# Substitutions in a nanobody modelled against a cupin domain protein

The target was a cupin domain-containing protein from Alphaproteobacteria.

Target sequence: MERKYTKPVRNIADADLMDFMSPKEKFKAKLCRMGPSIGAEKLGACYTELEPGRKSFPFHVHHVNEEMIYVIEGEGEYRFGPQTYKVGAGDLIAAPAGGPERAHQMTNTGDKALRYLCFSTMYPVDVVEYPDSGKILSYSANPENPAAPRLRHIARPGTSIDYFEGEDD

Starting nanobody, numbered sequentially rather than by an antibody scheme: EVQLVESGGGLVQAGGSLRLSCAASGSSRIFGTMGWYRQAPGKQRVVVASIDNDGSAFYSNSVKGRFTISRDNAKNTVYLQMNSLKPEDTAVYYCWLNPLLIIEYWGQGTQVTVSS

Predicted structure:
């Protein structure tokens, strides 16, 4: 992969924000991935803006990658497991890896834009649970071809299949 | 609702050039990796090139050096400049957009035919 930037420094004022949204816009954010473009190798950084009333992502937890959020400006609610915490400028927020008791979601509950940085580890294999919908994502990156991951599957858990089914012939 | 609209396919002689375009509708500036897959008759759909939000590009080995992907974020448009075309480049070319690695939007496909 050829890197676009050669400096290890970039200001969020230069972020080229782009829309991420669900069809009904319950989830709607402006995002700019910044970490790898300035040379980060193991950590991601994503600058995020939320308009009043919006959520950025579904309530979720990663089994492998950890996230951390720093709120730059605005007010929101951070749902973490069964609890909800008010957050605002200067707050440092953890989103550790784990099970559903550590799932998280950010909502802008203020009347102005909520601006924050989300940092993450960048391990290439992960499992993500979405407790509100009961979905599970299994993901394995392909470093030689990011557009074609080795595994990308999102589904609800179904009936277990025996380990040897289809193998013992 | 995001929709991808492709243009620029057609018939071209070997050694020639074509430029494919794909515009994403439904929002003014769409977050996500954009790119092109192709599917030759009887074969599986495979990646040709992709470009992320900041312009970082990837190419399959079969097109590296001949194809160039670029992106105009203001227009939500991805382009594929295809030079030095060969008969083996004949395929249906599909635009795609992937906002979070797991959400895929696909275009209808555009036929590229390279004659000898």

All structures and binding outcomes described here were computed, not measured.

(1) Leu101Lys, in CDR3, came out ahead of the starting design in the prediction and became the reference, the design on which further mutants were built and judged. Like leucine, lysine lay against target Tyr139 and hydrogen-bonded through its backbone to target Arg152, so the local contacts did not explain the gain. Elsewhere, binder Asp54 and Ala57 gained hydrogen bonds to target Ser37 and Glu2, respectively, while binder Ser27 lost one to target Asp19.

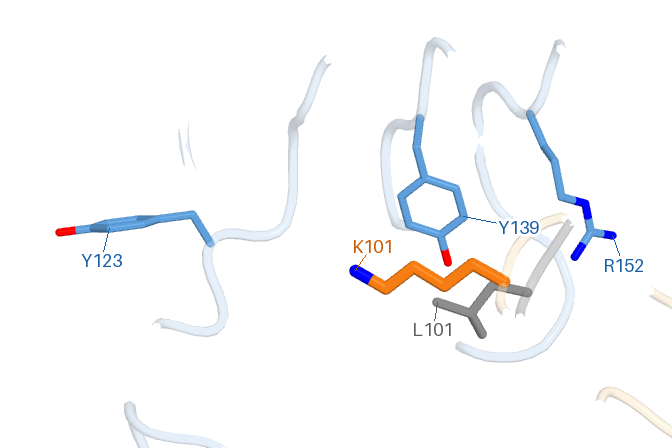
Leu101Lys beside target Tyr139 and Arg152, with the old side chain gray, the new one orange and target residues blue. Only one of the repeated predictions is pictured each time, with dashes for its possible hydrogen bonds; a bond that most other predictions lack is treated as absent in the text.

(2) Asp54Gln, in CDR2, was predicted to weaken binding greatly and was discarded. The aspartate had engaged three target residues, forming a salt bridge with Arg10, hydrogen-bonding to Ser37 and resting against Tyr5. The mutant could not be placed reliably on the target, perhaps because the longer, neutral glutamine cannot supply that charge pairing.

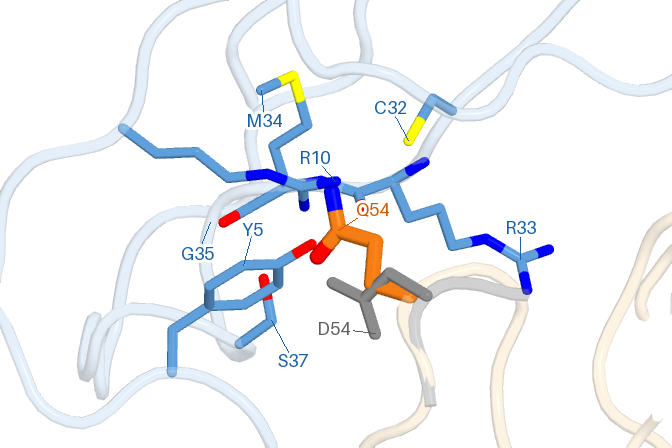
Asp54Gln overlaid on the reference pose, near target Tyr5, Arg10 and Ser37.

(3) Thr33Gln in CDR1, with Ser56Gln and Ala57His in CDR2, fell far behind in the prediction, and the reference stood. Binder Thr33 had only grazed target Arg33, whereas binder Ser56 and Ala57 had hydrogen-bonded to the target backbone at Lys4 and Glu2. Larger side chains may have obstructed this close approach, but no dependable model of the complex emerged to show it.

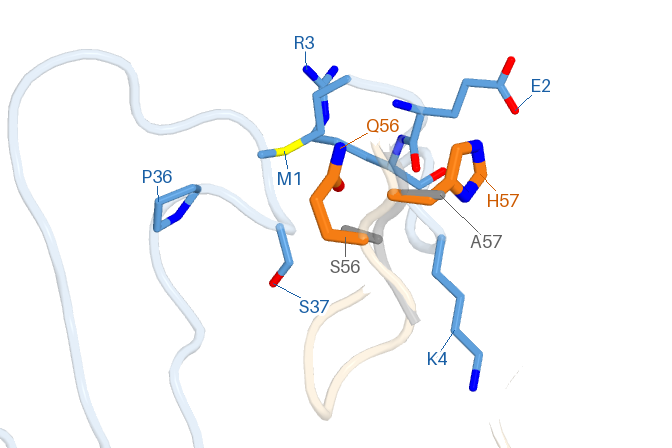
Ser56Gln and Ala57His overlaid on the reference pose, near target Met1 through Lys4.

(4) Arg29Lys in CDR1 and Ser56Thr in CDR2 were together computed to be favorable, and both were kept. Lysine preserved the salt bridge to target Asp16, the contact with target Met18 and the backbone pairing with target Asp19, though not arginine's hydrogen bond to target Leu17. Threonine, with its extra methyl group, exchanged a hydrogen bond to target Lys4 for contact with target Met1. Binder Asn53 also gained a hydrogen bond to the backbone of target Arg33. Neither substitution could be credited alone.

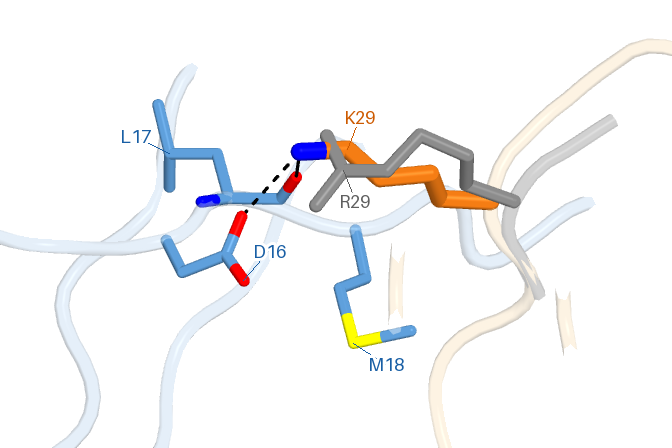
Arg29Lys with target Asp16, Leu17 and Met18.

(5) Asp54Thr was predicted to destabilize the complex severely and was not retained. No trustworthy binding mode was found. Threonine can hydrogen-bond, but it has no charge to offer target Arg10. Since both a short and a long neutral replacement had fared badly, the carboxylate itself seemed to matter.

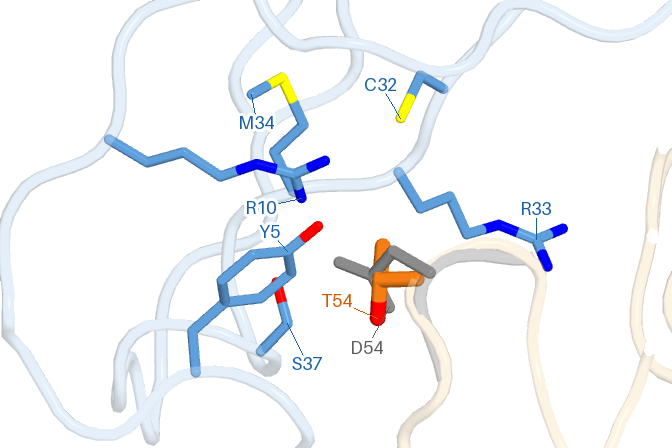
Asp54Thr overlaid on the reference pose, near target Tyr5, Arg10 and Ser37.

(6) With Phe31Leu in CDR1, predicted binding weakened sharply, so phenylalanine stayed. Its ring had nestled among target Met18, Phe20, Leu31 and Arg33, while its backbone paired with target Asp19. The mutant's position on the target was uncertain. Because leucine is also hydrophobic, the result suggested that this patch needs the size or flat shape of an aromatic ring.

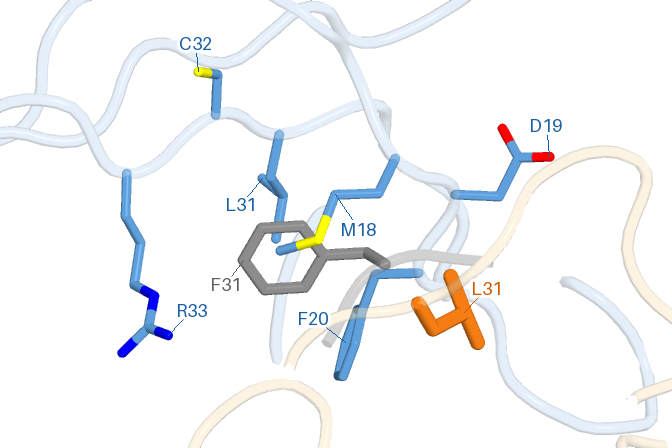
Phe31Leu among target Met18, Phe20, Leu31 and Arg33.

(7) Phe58Tyr in CDR2, with Pro99Val and Lys101Phe in CDR3, was predicted to strengthen binding and gave the new reference. Binder Phe101 kept the contacts with target Tyr139 and Arg152 and reached further, to target Ala141, Ala147, Ala148 and Pro149, a nonpolar surface well suited to a ring. Binder Tyr58 added contact with target Asn145, while binder Val99 met target Phe20 as proline had. The wider reach at position 101 was a plausible contributor, although it was not isolated.

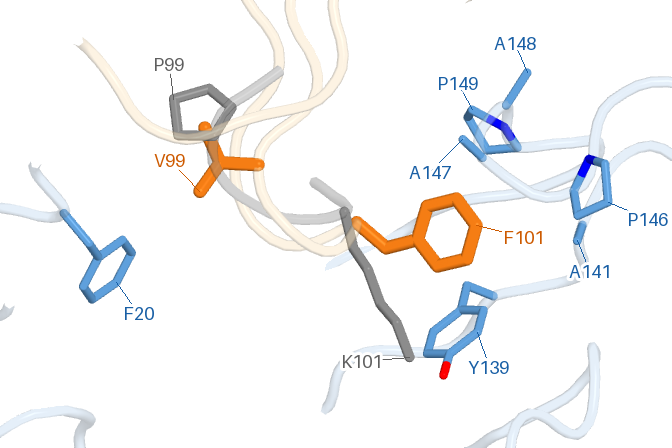
Lys101Phe and Pro99Val with target Phe20, Tyr139, Ala141 and Pro146 through Pro149.

(8) The combination of Phe31Gly, Tyr58Gln and Ile103Phe, one in each CDR, was computed to be highly unfavorable and was dropped. It yielded no reliable bound structure. Glycine removed the ring that leucine had been unable to replace, and glutamine removed another that had lain against target Met1, Asn145 and Pro146. Binder Ile103 had scarcely reached target Arg152. The loss of binder Phe31 might alone have sufficed to explain the result.

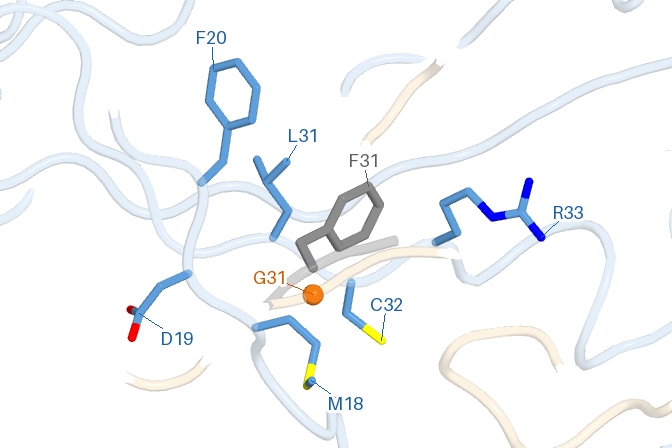
Phe31Gly with target Met18, Leu31, Cys32 and Arg33.

(9) Gly55Ala in CDR2 and Ile103Glu in CDR3 left predicted binding about the same, and neither was adopted. Alanine turned a glancing approach to target Lys4 into a definite contact. Glutamate, like isoleucine, stayed at the fringe of target Arg152 and formed no salt bridge, a reminder that nearby opposite charges do not necessarily pair.

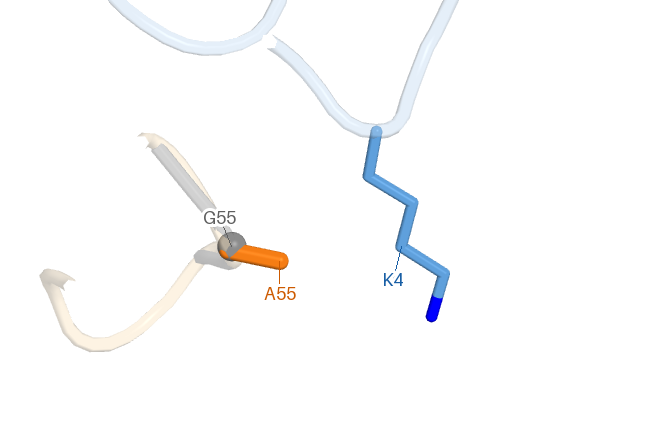
Gly55Ala beside target Lys4.

(10) Thr33Gly with Phe101Pro came out far behind in the prediction and was set aside. Glycine gave up threonine's contact with target Ala147. Proline still engaged target Tyr139 and Arg152 but no longer covered target Ala141 or Ala147 through Pro149. Both substitutions thus withdrew from the same nonpolar stretch, which probably contributed, as may the loss of the salt bridge between binder Asp54 and target Arg10.

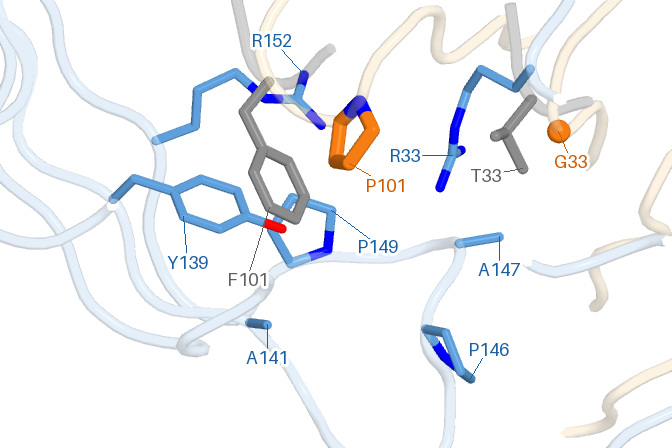
Phe101Pro and Thr33Gly with target Tyr139, Ala141, Ala147, Pro149 and Arg152.

(11) Ile30Pro in CDR1, with Asn53Tyr and Thr56Ile in CDR2, was predicted to destabilize the complex greatly, leaving the reference unchanged. Binder position 30 remained marginal to the interface. Tyrosine hydrogen-bonded to target Asp16 instead of the backbone of target Arg33, and isoleucine met target Arg3 instead of Met1, Pro36 and Ser37. Binder Ala57 and Tyr59 both lost their hold on target Glu2. The new contacts apparently did not compensate for unsettling CDR2.

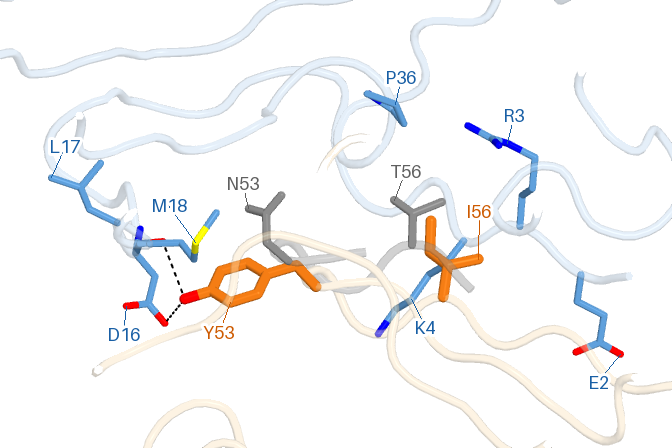
Thr56Ile and Asn53Tyr with target Glu2, Arg3, Asp16 and Pro36.

(12) Ser50Arg, Ala57Leu and Tyr59Ile, all in CDR2, were computed to be strongly unfavorable as a set and went no further. Binder Ser50 had hydrogen-bonded to target Asn145, while binder Ala57 and Tyr59 had engaged target Glu2. Crowding at the two formerly small residues was a possible cause, but the modelled complex was too uncertain to assign one.

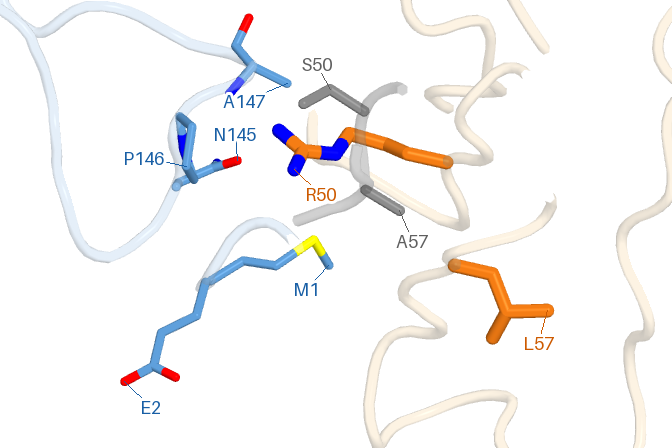
Ser50Arg and Ala57Leu with target Met1, Glu2 and Asn145 through Ala147.

(13) Asp52Asn and Ala57His in CDR2, with Ile102Val in CDR3, were predicted to weaken binding and were not kept. Asparagine gained a hydrogen bond to target Arg33 where aspartate had lacked a consistent partner. However, histidine leaned on target Arg3 without alanine's backbone pairing to target Glu2, and the shorter valine no longer reached target Phe20. Binder Asp54 also lost its bonds to target Arg10 and Ser37, so the losses seemed to outweigh the gains.

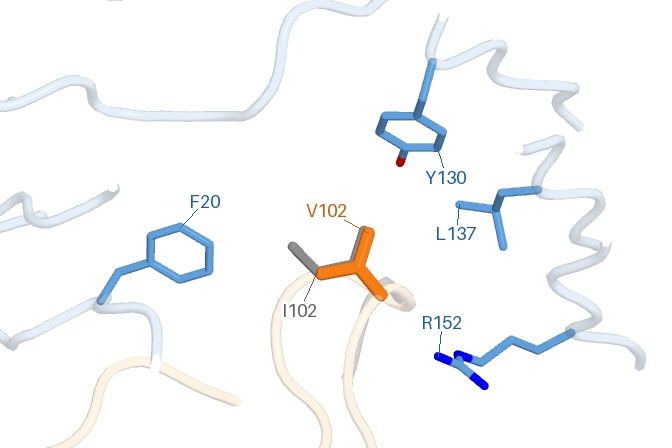
Ile102Val with target Phe20, Leu137 and Arg152.

(14) The mutant carrying Phe31Pro, Ser50His and Ile103Met finished far behind in the prediction and was rejected. Proline still touched the patch around target Met18 and Leu31, but the backbone bond to target Asp19 disappeared, consistent with proline's lack of an amide hydrogen. Histidine kept a hydrogen bond to target Asn145 and added contact with target Ala147, while methionine remained peripheral. Given the earlier mutants, binder position 31 was the likeliest source of the loss.

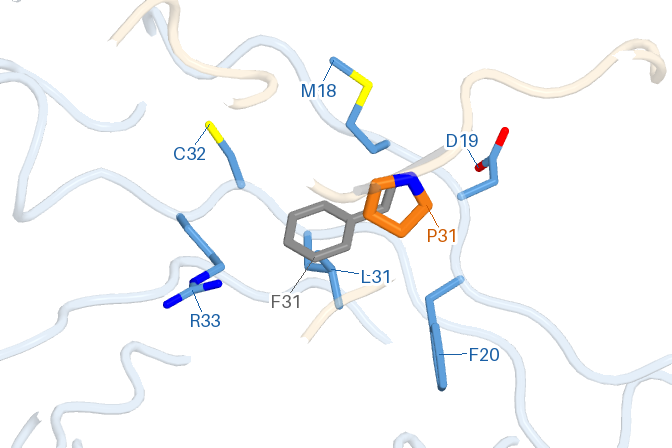
Phe31Pro with target Met18, Asp19, Phe20 and Leu31.

(15) Gly55Ala and Thr56Val in CDR2, with Glu104Ile in CDR3, were predicted to stabilize the complex, and all entered the reference. Alanine again met target Lys4. Valine, similar to threonine in shape, lost the hydrogen bond to target Ser37 but fitted against target Met1, Pro36 and Ser37. Glutamate had touched target Arg152 without a salt bridge in the preceding reference, and isoleucine kept that contact while adding target Pro149. In the binder framework, Tyr37 gained contacts with target Ala148 and Pro149. Better nonpolar fit may explain the gain, though the individual shares were unresolved.

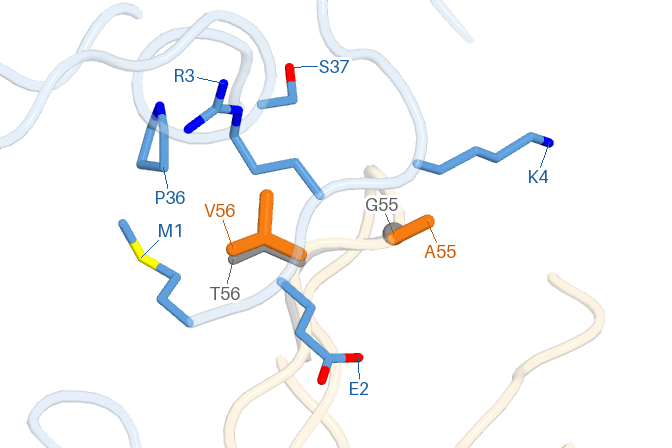
Thr56Val and Gly55Ala with target Met1, Lys4, Pro36 and Ser37.

(16) Leu100Met, in CDR3, was computed to be roughly neutral, so leucine remained. Leucine had touched target Phe57, and the longer, flexible methionine also reached target Phe20 and Leu31. The contacts did not explain why this wider reach brought no clear benefit.

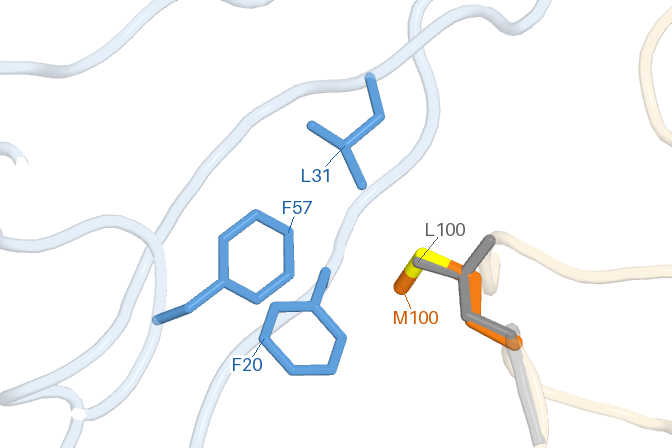
Leu100Met with target Phe20, Leu31 and Phe57.

(17) Ser28Leu, in CDR1, came out about level in the prediction and was not carried forward. Serine's hydrogen bond to target Asp19 gave way to van der Waals contacts with target Asp19 and Met21, apparently an even exchange.

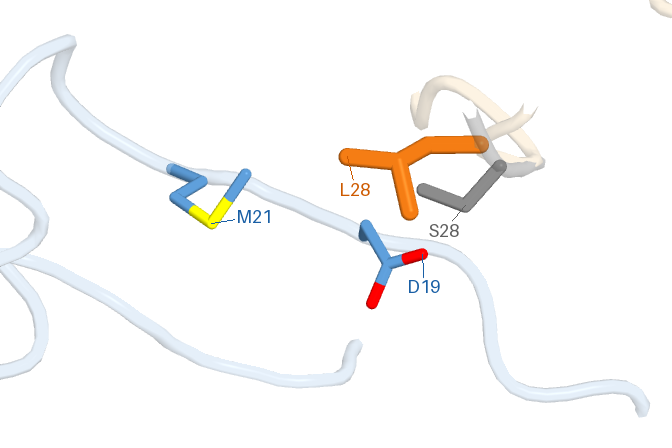
Ser28Leu beside target Asp19 and Met21.

The best design overall was mutant 15, which came out far ahead of the starting nanobody in the prediction and had a confidently modelled interface. Relative to the start, it carried Arg29Lys, Gly55Ala, Ser56Val, Phe58Tyr, Pro99Val, Leu101Phe and Glu104Ile.

Final sequence: EVQLVESGGGLVQAGGSLRLSCAASGSSKIFGTMGWYRQAPGKQRVVVASIDNDAVAYYSNSVKGRFTISRDNAKNTVYLQMNSLKPEDTAVYYCWLNVLFIIIYWGQGTQVTVSS

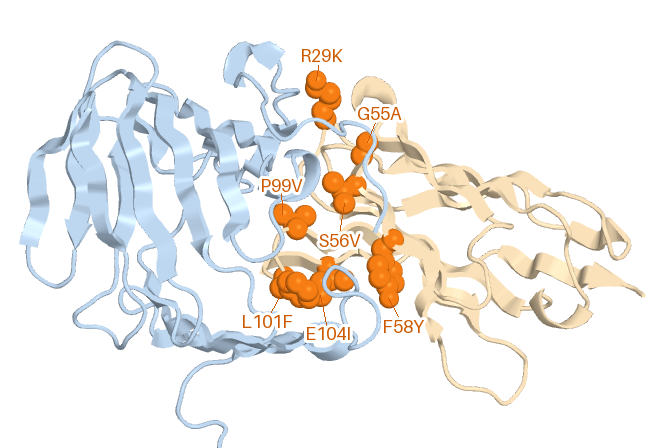
The final complex, with the target pale blue, the binder pale orange and side chains that differ from the start shown as orange spheres.

Against this target, the predictions most clearly favored two binder residues, each tested by single substitutions: an aromatic Phe31 on the patch formed by target Met18, Leu31 and Arg33, and a negatively charged Asp54 facing target Arg10 and Ser37. Evidence from combined substitutions also favored broad nonpolar coverage by CDR3, with Phe101 spanning target Tyr139, Ala141 and Pro149, Ile102 reaching target Phe20, and Ile104 beside target Pro149. The favored designs kept a positive charge at binder position 29 opposite target Asp16, an aromatic ring at 58, and compact residues at 50, 56 and 57, the last pairing its backbone with target Glu2.

The predictions disfavored replacing binder Phe31 or neutralizing binder Asp54 and, less conclusively, putting proline at position 101 or bulky side chains at the compact CDR2 positions. Extra nonpolar contact at binder positions 28 and 100 was tolerated but brought no clear predicted gain.